# Nanobody Recognition of an LmbE Family Protein

The nanobody covers a surface of an LmbE family protein from Burkholderiales that is formed by a helix, nearby strands and adjoining loops. This surface mixes leucines and arginines with exposed backbone.

Target sequence: MDFVTTAERAATVAAPPRTRHIAGAGTPADVWQSWLARMGVTRHTSPPWLTPAQRLVVVAPHPDDEVLACGGLLHGHLARGGEALVVAVTDGEASHPGDPEWPAPRLAEQRRAESAAGLLRLSAGRALPVLRLGVPDGRVMRYAPRLQATLEALLQPGDVALTTWRWDGHPDHEACGAATVAAAARQGCTVAEAPVWMWHWADTRDPLIPWARLCAVPVAPDSAACKRHALALHATQRTPRAGGLPPILEEAILQRAEWGAEYFFVEP

Starting nanobody sequence: EVQLVESGGGLVQPGRSLTLSCAASGFTVENTLMGWYRQAPGKQRELVAAILDFYIRYADSVKGRFTISRDNAKNSIYLQMNSLRPEDTALYYCAANLIEENKEYWGQGTQVTVSS

Here is the predicted structure of the unmutated complex.
Amino acid sequence: MDFVTTAERAATVAAPPRTRHIAGAGTPADVWQSWLARMGVTRHTSPPWLTPAQRLVVVAPHPDDEVLACGGLLHGHLARGGEALVVAVTDGEASHPGDPEWPAPRLAEQRRAESAAGLLRLSAGRALPVLRLGVPDGRVMRYAPRLQATLEALLQPGDVALTTWRWDGHPDHEACGAATVAAAARQGCTVAEAPVWMWHWADTRDPLIPWARLCAVPVAPDSAACKRHALALHATQRTPRAGGLPPILEEAILQRAEWGAEYFFVEP
Amino acid sequence: EVQLVESGGGLVQPGRSLTLSCAASGFTVENTLMGWYRQAPGKQRELVAAILDFYIRYADSVKGRFTISRDNAKNSIYLQMNSLRPEDTALYYCAANLIEENKEYWGQGTQVTVSS
């Protein structure tokens, strides 16, 4: 059974999907799980691209992305004695526009605290350093040359760099993806790119997504529990916002976080 | 205006030590990505050491011999260079990457020559 043609794989290497609009309820989680099963996505309990001897450098565009993208993988890596570094690109201060309770400086402080609490749960008593870059939320593309230069200085040969997918749909995720890929190339690092919002705007009718590069890393039950707990600590992202805006983390994305596996685009 | 002023270079014999200093003005070093770079004649400029907050990185060629440090009260960074070798001979630059300004800044450089 072949769900991906040669033409589709060639097209996904050449250009990004044309429509990457984050709107509406998104594709249901069970539709995705059925599709991924039929696609035969390669599954790695122990991914060959990340050994316990390698440092995992997670480049997170906003607080919570480090948990959404790879909270299970991160917990498991630390539990095996692996080292990691979280590079927090923004403090996520623009998620509540116009909210009189959440002016940007207050929200930045709150989201830093939520992220610290969540990462404390994921680290489970192991060291997990976090560097905060202070790039303005929503503006990562404008700072891309400085972000790339910073990542080049932070990465070491043999590191594994993990970030959001460069075609994920959210501009900050795409900018972090592109900058990380470029910096990793210069430093001789492996890159893994996690789709976070792709699951929302894409569906099984999108043949341009590079499914052949996608792999799954199953999340052990204790890692899944830590991921769930860490996500719950991002309270500002889980409650309705002023002006009738829904929570950033709606049911669909929270359901995807419960899939029991995390997904990454990697080079074969 | 941002300025970086290096000092402490000179001629030293192999095996000796030297301390470089970089005084910064126009910004605060505490939360800035700062680094020491060097360029030997005929070679590309390379990172020697970088510091951001608690994070420190060294080039493999200097690891265990060189130490970068920061003094926030003096708004300065330092490079302690021990067990110097002739291949450490280079022009050493202090650099700052100011993300909020989307700019990088460089000092004029200080020469280190390791020769018997």

All structures and outcomes here are computed predictions, untested by experiment. Each variant makes one swap in the template, the best binder design so far.

## The target helix and its flanks

Scoring Arg57Asn, in CDR2, suggests much better binding to the target. Arginine hydrogen-bonds to the backbone of target Glu152, Ala153 and Leu155, where the helix ends, and rests against Gln156. Asparagine keeps the Ala153 and Leu155 bonds and adds one to Gln156, while binder framework residue Leu47 gains contact with target Ala153. The shorter side chain may let the surfaces settle closer. This variant becomes the template.

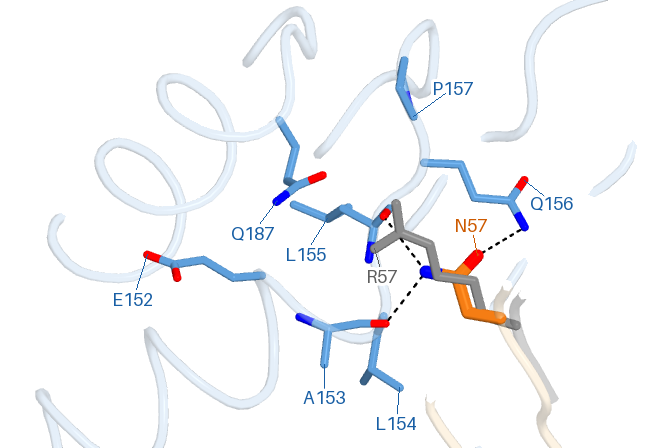
Arg57Asn near target Glu152, Ala153, Leu155 and Gln156, with the old side chain gray, the new one orange and target residues blue. Throughout, dashed lines are the polar contacts of just the one model drawn; the text follows the consensus of the predictions, so the two can differ.

In our computational screen, Asn97Arg in CDR3 is predicted to weaken binding sharply. Asparagine hydrogen-bonds to target Thr150 and Arg146, including the latter's backbone, whereas the variant cannot be placed reliably. A long, positive side chain beside target Arg146 is a plausible cause. Asn97 stays.

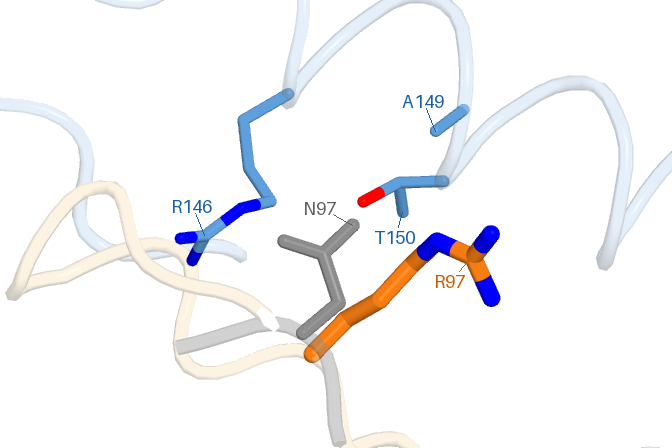
Asn97Arg beside target Arg146, Ala149 and Thr150.

For Lys103Leu, also in CDR3, the model expects binding to rise. Both side chains only graze target Arg146, although binder Glu100 now meets target Gly134. The direct contacts explain little, but removing a positive charge near an arginine may help. The swap is carried forward.

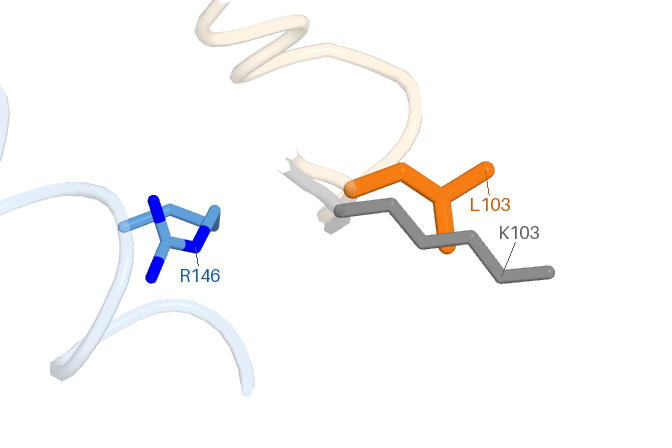
Lys103Leu with target Arg146.

Scoring Tyr55Trp, in CDR2, suggests much poorer binding. Both rings lie against target Arg55, Leu85, Leu131 and Leu154, but only tyrosine hydrogen-bonds to target Arg55 and the Leu154 backbone. Extra aromatic surface apparently cannot replace the hydroxyl, and the template keeps tyrosine.

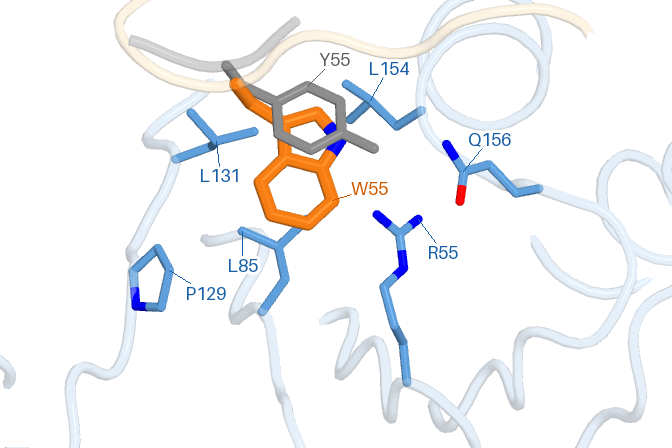
Tyr55Trp among target Arg55, Leu85, Leu131 and Leu154.

## Where CDR3 meets the target

In our screen, Glu104Gln is predicted to weaken binding greatly. Glutamine still lies against target Arg146, but a hydrogen bond replaces glutamate's salt bridge, and binder Glu100 loses contact with target Gly134. Since the two side chains are nearly the same shape, the charge probably matters. Glu104 is retained.

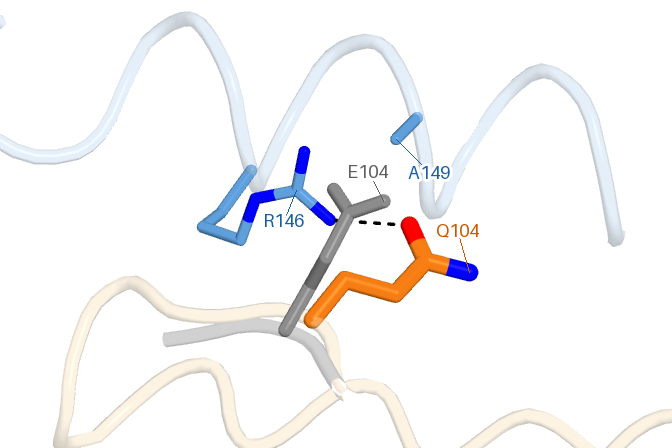
Glu104Gln with target Arg146 and Ala149.

For Glu100Gln, the model expects stronger binding. Glutamine preserves the contact with target Gly134 and adds a hydrogen bond to the backbone of neighboring Leu133. An amide can donate hydrogen bonds where a carboxylate cannot, which may suit this loop. The same chemical change thus fares differently beside backbone than beside an arginine. Gln100 joins the template.

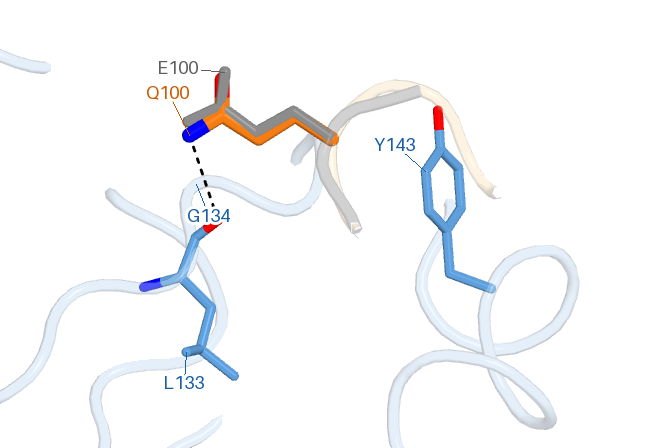
Glu100Gln near target Leu133, Gly134 and Tyr143.

## Along the helix face

Scoring Ala50Leu, in CDR2, suggests far poorer binding. Alanine scarcely reaches target Ala153, while leucine presses against it. However, binder Leu33 and Leu47 lose their own contacts with that residue, and binder Phe54 loses target Leu131. The added bulk seems to prop the surfaces apart, and the swap is dropped.

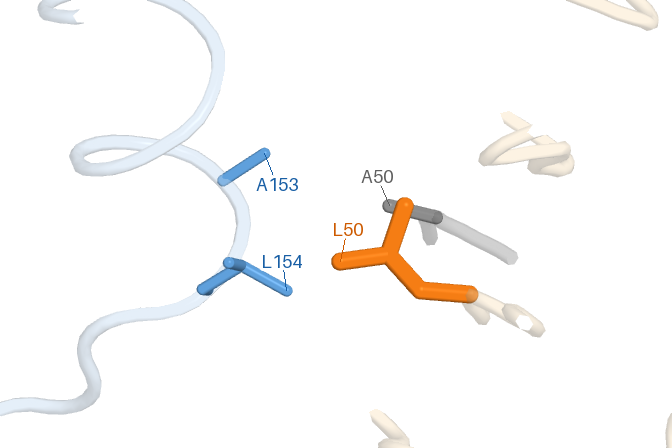
Ala50Leu beside target Ala153 and Leu154.

Asn97Gln is predicted to leave binding about unchanged. In the current template, asparagine bonds to target Thr150 and the Arg146 backbone. Glutamine bonds to the Arg146 side chain instead, and binder Ile99 loses contact with target Thr150. The gain and losses may roughly cancel, and Asn97 remains.

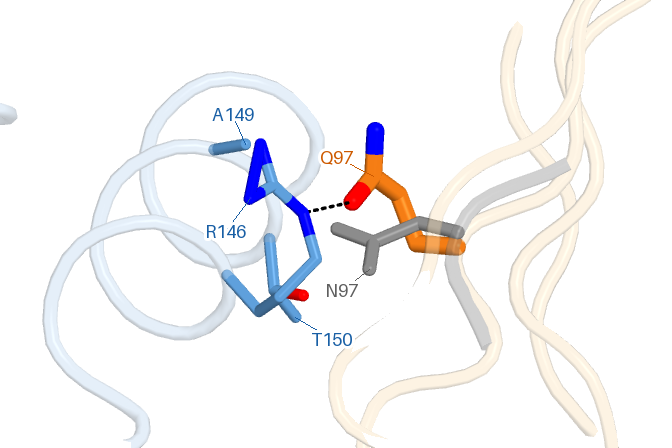
Asn97Gln with target Arg146, Ala149 and Thr150.

For Glu104Trp, the model expects binding to fall steeply. No dependable arrangement of the complex emerges, so the new contacts are unknown. Like glutamine, tryptophan cannot form glutamate's salt bridge with target Arg146, which again suggests a need for negative charge. The template is unchanged.

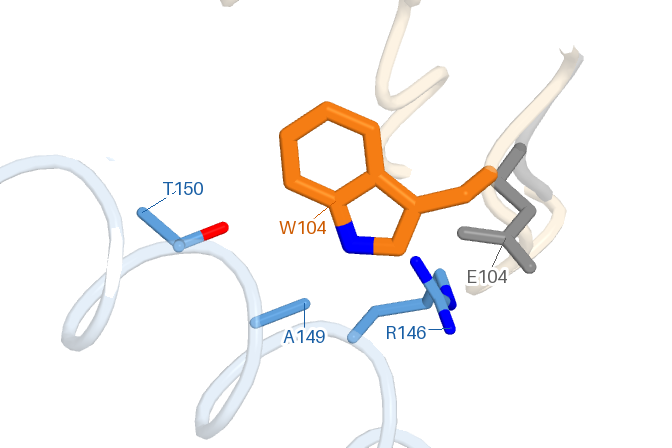
Glu104Trp laid onto the earlier design's pose, near target Arg146, Ala149 and Thr150.

## The helix end and its neighbors

Scoring Asn57Met suggests much poorer binding. Methionine touches target Gln156 but makes none of asparagine's hydrogen bonds, and binder Ile99 parts from target Thr150. A nonpolar side chain probably leaves the backbone at the helix end without a partner. Asn57 is kept.

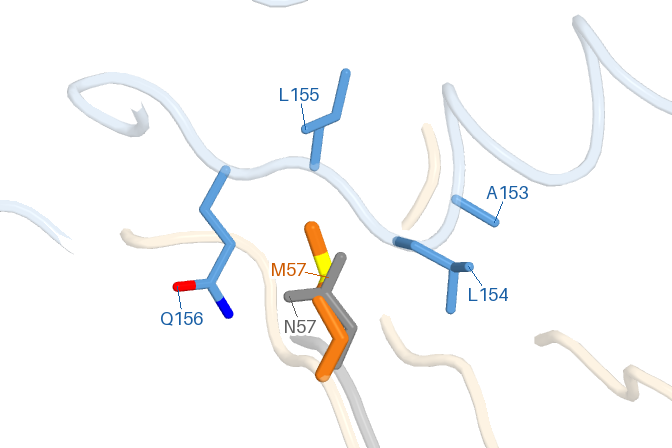
Asn57Met near target Ala153, Leu155 and Gln156.

In our screen, Tyr55Val is predicted to weaken binding. Valine retains target Leu85, Leu131 and Leu154, but loses all contact with target Arg55 and the bond to the Leu154 backbone. Binder Asp53 and Phe54 gain target Leu131 and Leu85, respectively, while binder Ile99 loses target Thr150. As with tryptophan, the missing hydroxyl is a likely cost, perhaps softened here by the neighbors' new packing. Tyr55 stays.

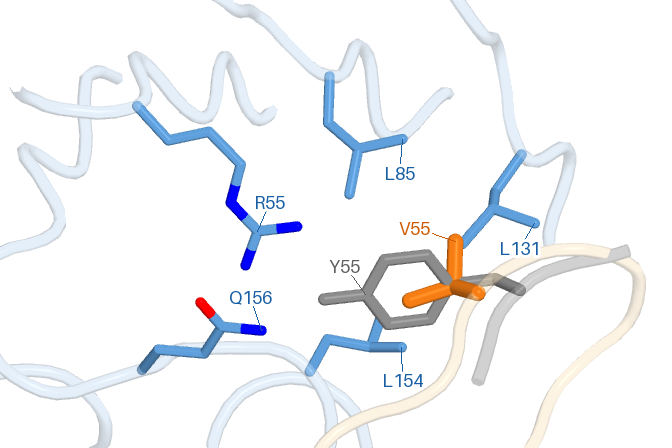
Tyr55Val among target Arg55, Leu85, Leu131 and Leu154.

For Asn57His, the model expects a large fall in binding. Histidine still hydrogen-bonds to target Gln156, and binder Tyr55 now does too. However, the bonds to the target backbone at Ala153 and Leu155 disappear, as does binder Ile99's contact with target Thr150. Polarity alone seems insufficient: of the residues tried here, only asparagine bonds to both the backbone and Gln156. It remains in the template.

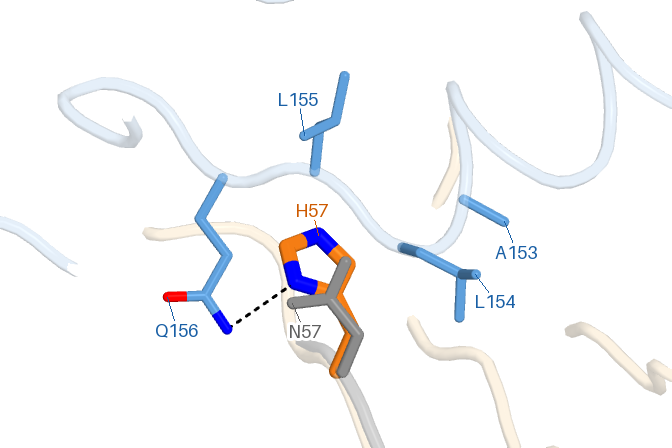
Asn57His beside target Ala153, Leu155 and Gln156.

## From mid-helix to the strands

Scoring Asn97Glu suggests essentially unchanged binding. Glutamate trades asparagine's hydrogen bonds for a salt bridge with target Arg146, and binder Ile99 again loses target Thr150. The position appears to accept an amide or an acid, consistent with arginine's positive charge being unwelcome. The swap is not adopted.

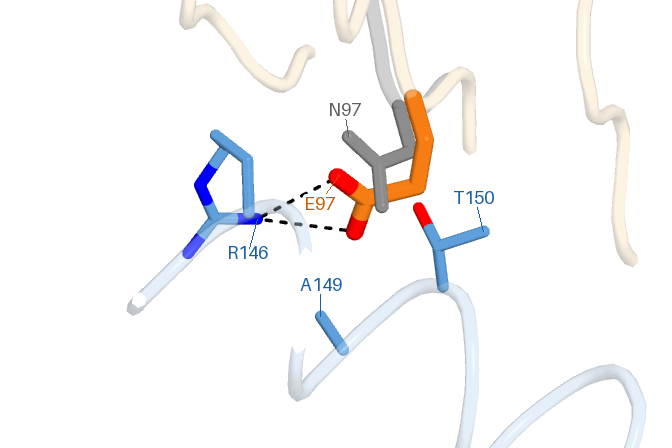
Asn97Glu with target Arg146, Ala149 and Thr150.

Phe54Ile, in CDR2, is predicted to weaken binding severely. Phenylalanine lies across target Pro129, Val130 and Leu131, whereas isoleucine holds no lasting contact. Although binder Asn57 gains packing against target Ala153, binder Tyr55 loses target Arg55 and its bond to the Leu154 backbone. The ring may both cover the strand and position its neighbor. Phe54 is retained.

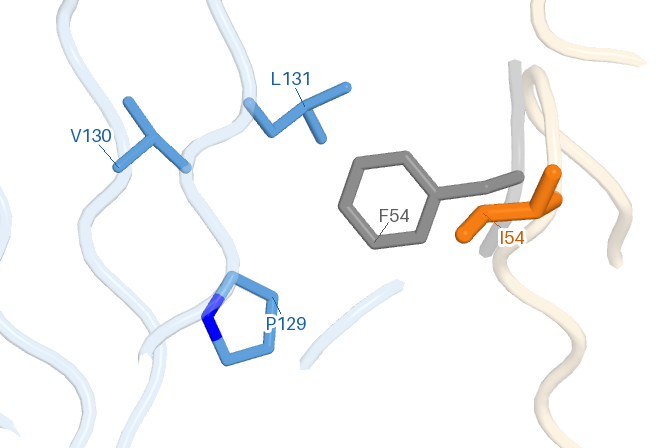
Phe54Ile near target Pro129, Val130 and Leu131.

For Leu52Phe, also in CDR2, the model expects binding to hold roughly steady. Leucine contacts target Leu131, and phenylalanine reaches Leu133 as well. There appears to be room for a ring, but no clear benefit, so Leu52 stays.

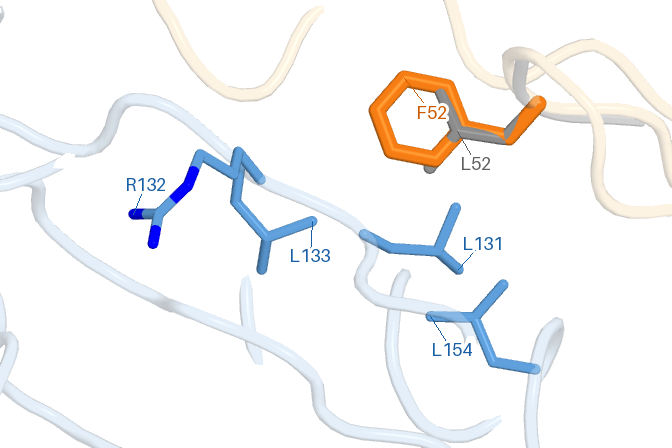
Leu52Phe beside target Leu131, Arg132, Leu133 and Leu154.

## The whole interface

The best design combines Arg57Asn, Glu100Gln and Lys103Leu. It is predicted to bind far better than the starting nanobody, with a confidently modelled interface.

Final nanobody sequence: EVQLVESGGGLVQPGRSLTLSCAASGFTVENTLMGWYRQAPGKQRELVAAILDFYINYADSVKGRFTISRDNAKNSIYLQMNSLRPEDTALYYCAANLIQENLEYWGQGTQVTVSS

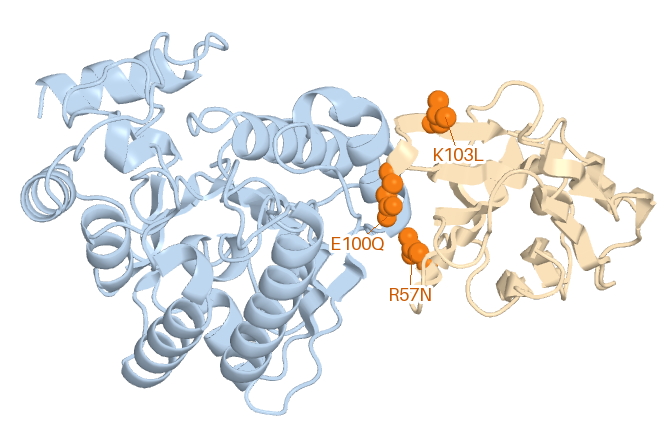
The final complex, with the target pale blue, the binder pale orange and side chains that differ from the start as orange spheres.

In the binder's CDR2, the predictions favor an aromatic Phe54 over the strand, a Tyr55 that combines packing with hydrogen bonding, and a compact Asn57 at the helix end. In CDR3, they favor an acidic Glu104 against target Arg146, a neutral amide at position 100 and leucine over lysine at 103. Binder Leu33, Leu47, Leu52 and Ile99 supply the surrounding nonpolar contact. Position 52 also tolerates phenylalanine, and position 97 accepts asparagine, glutamine or glutamate.

The predictions disfavor added bulk at binder position 50, arginine at 97, loss of the charge at 104 or the ring at 54, and swaps at 55 or 57 that give up hydrogen bonds to the target backbone.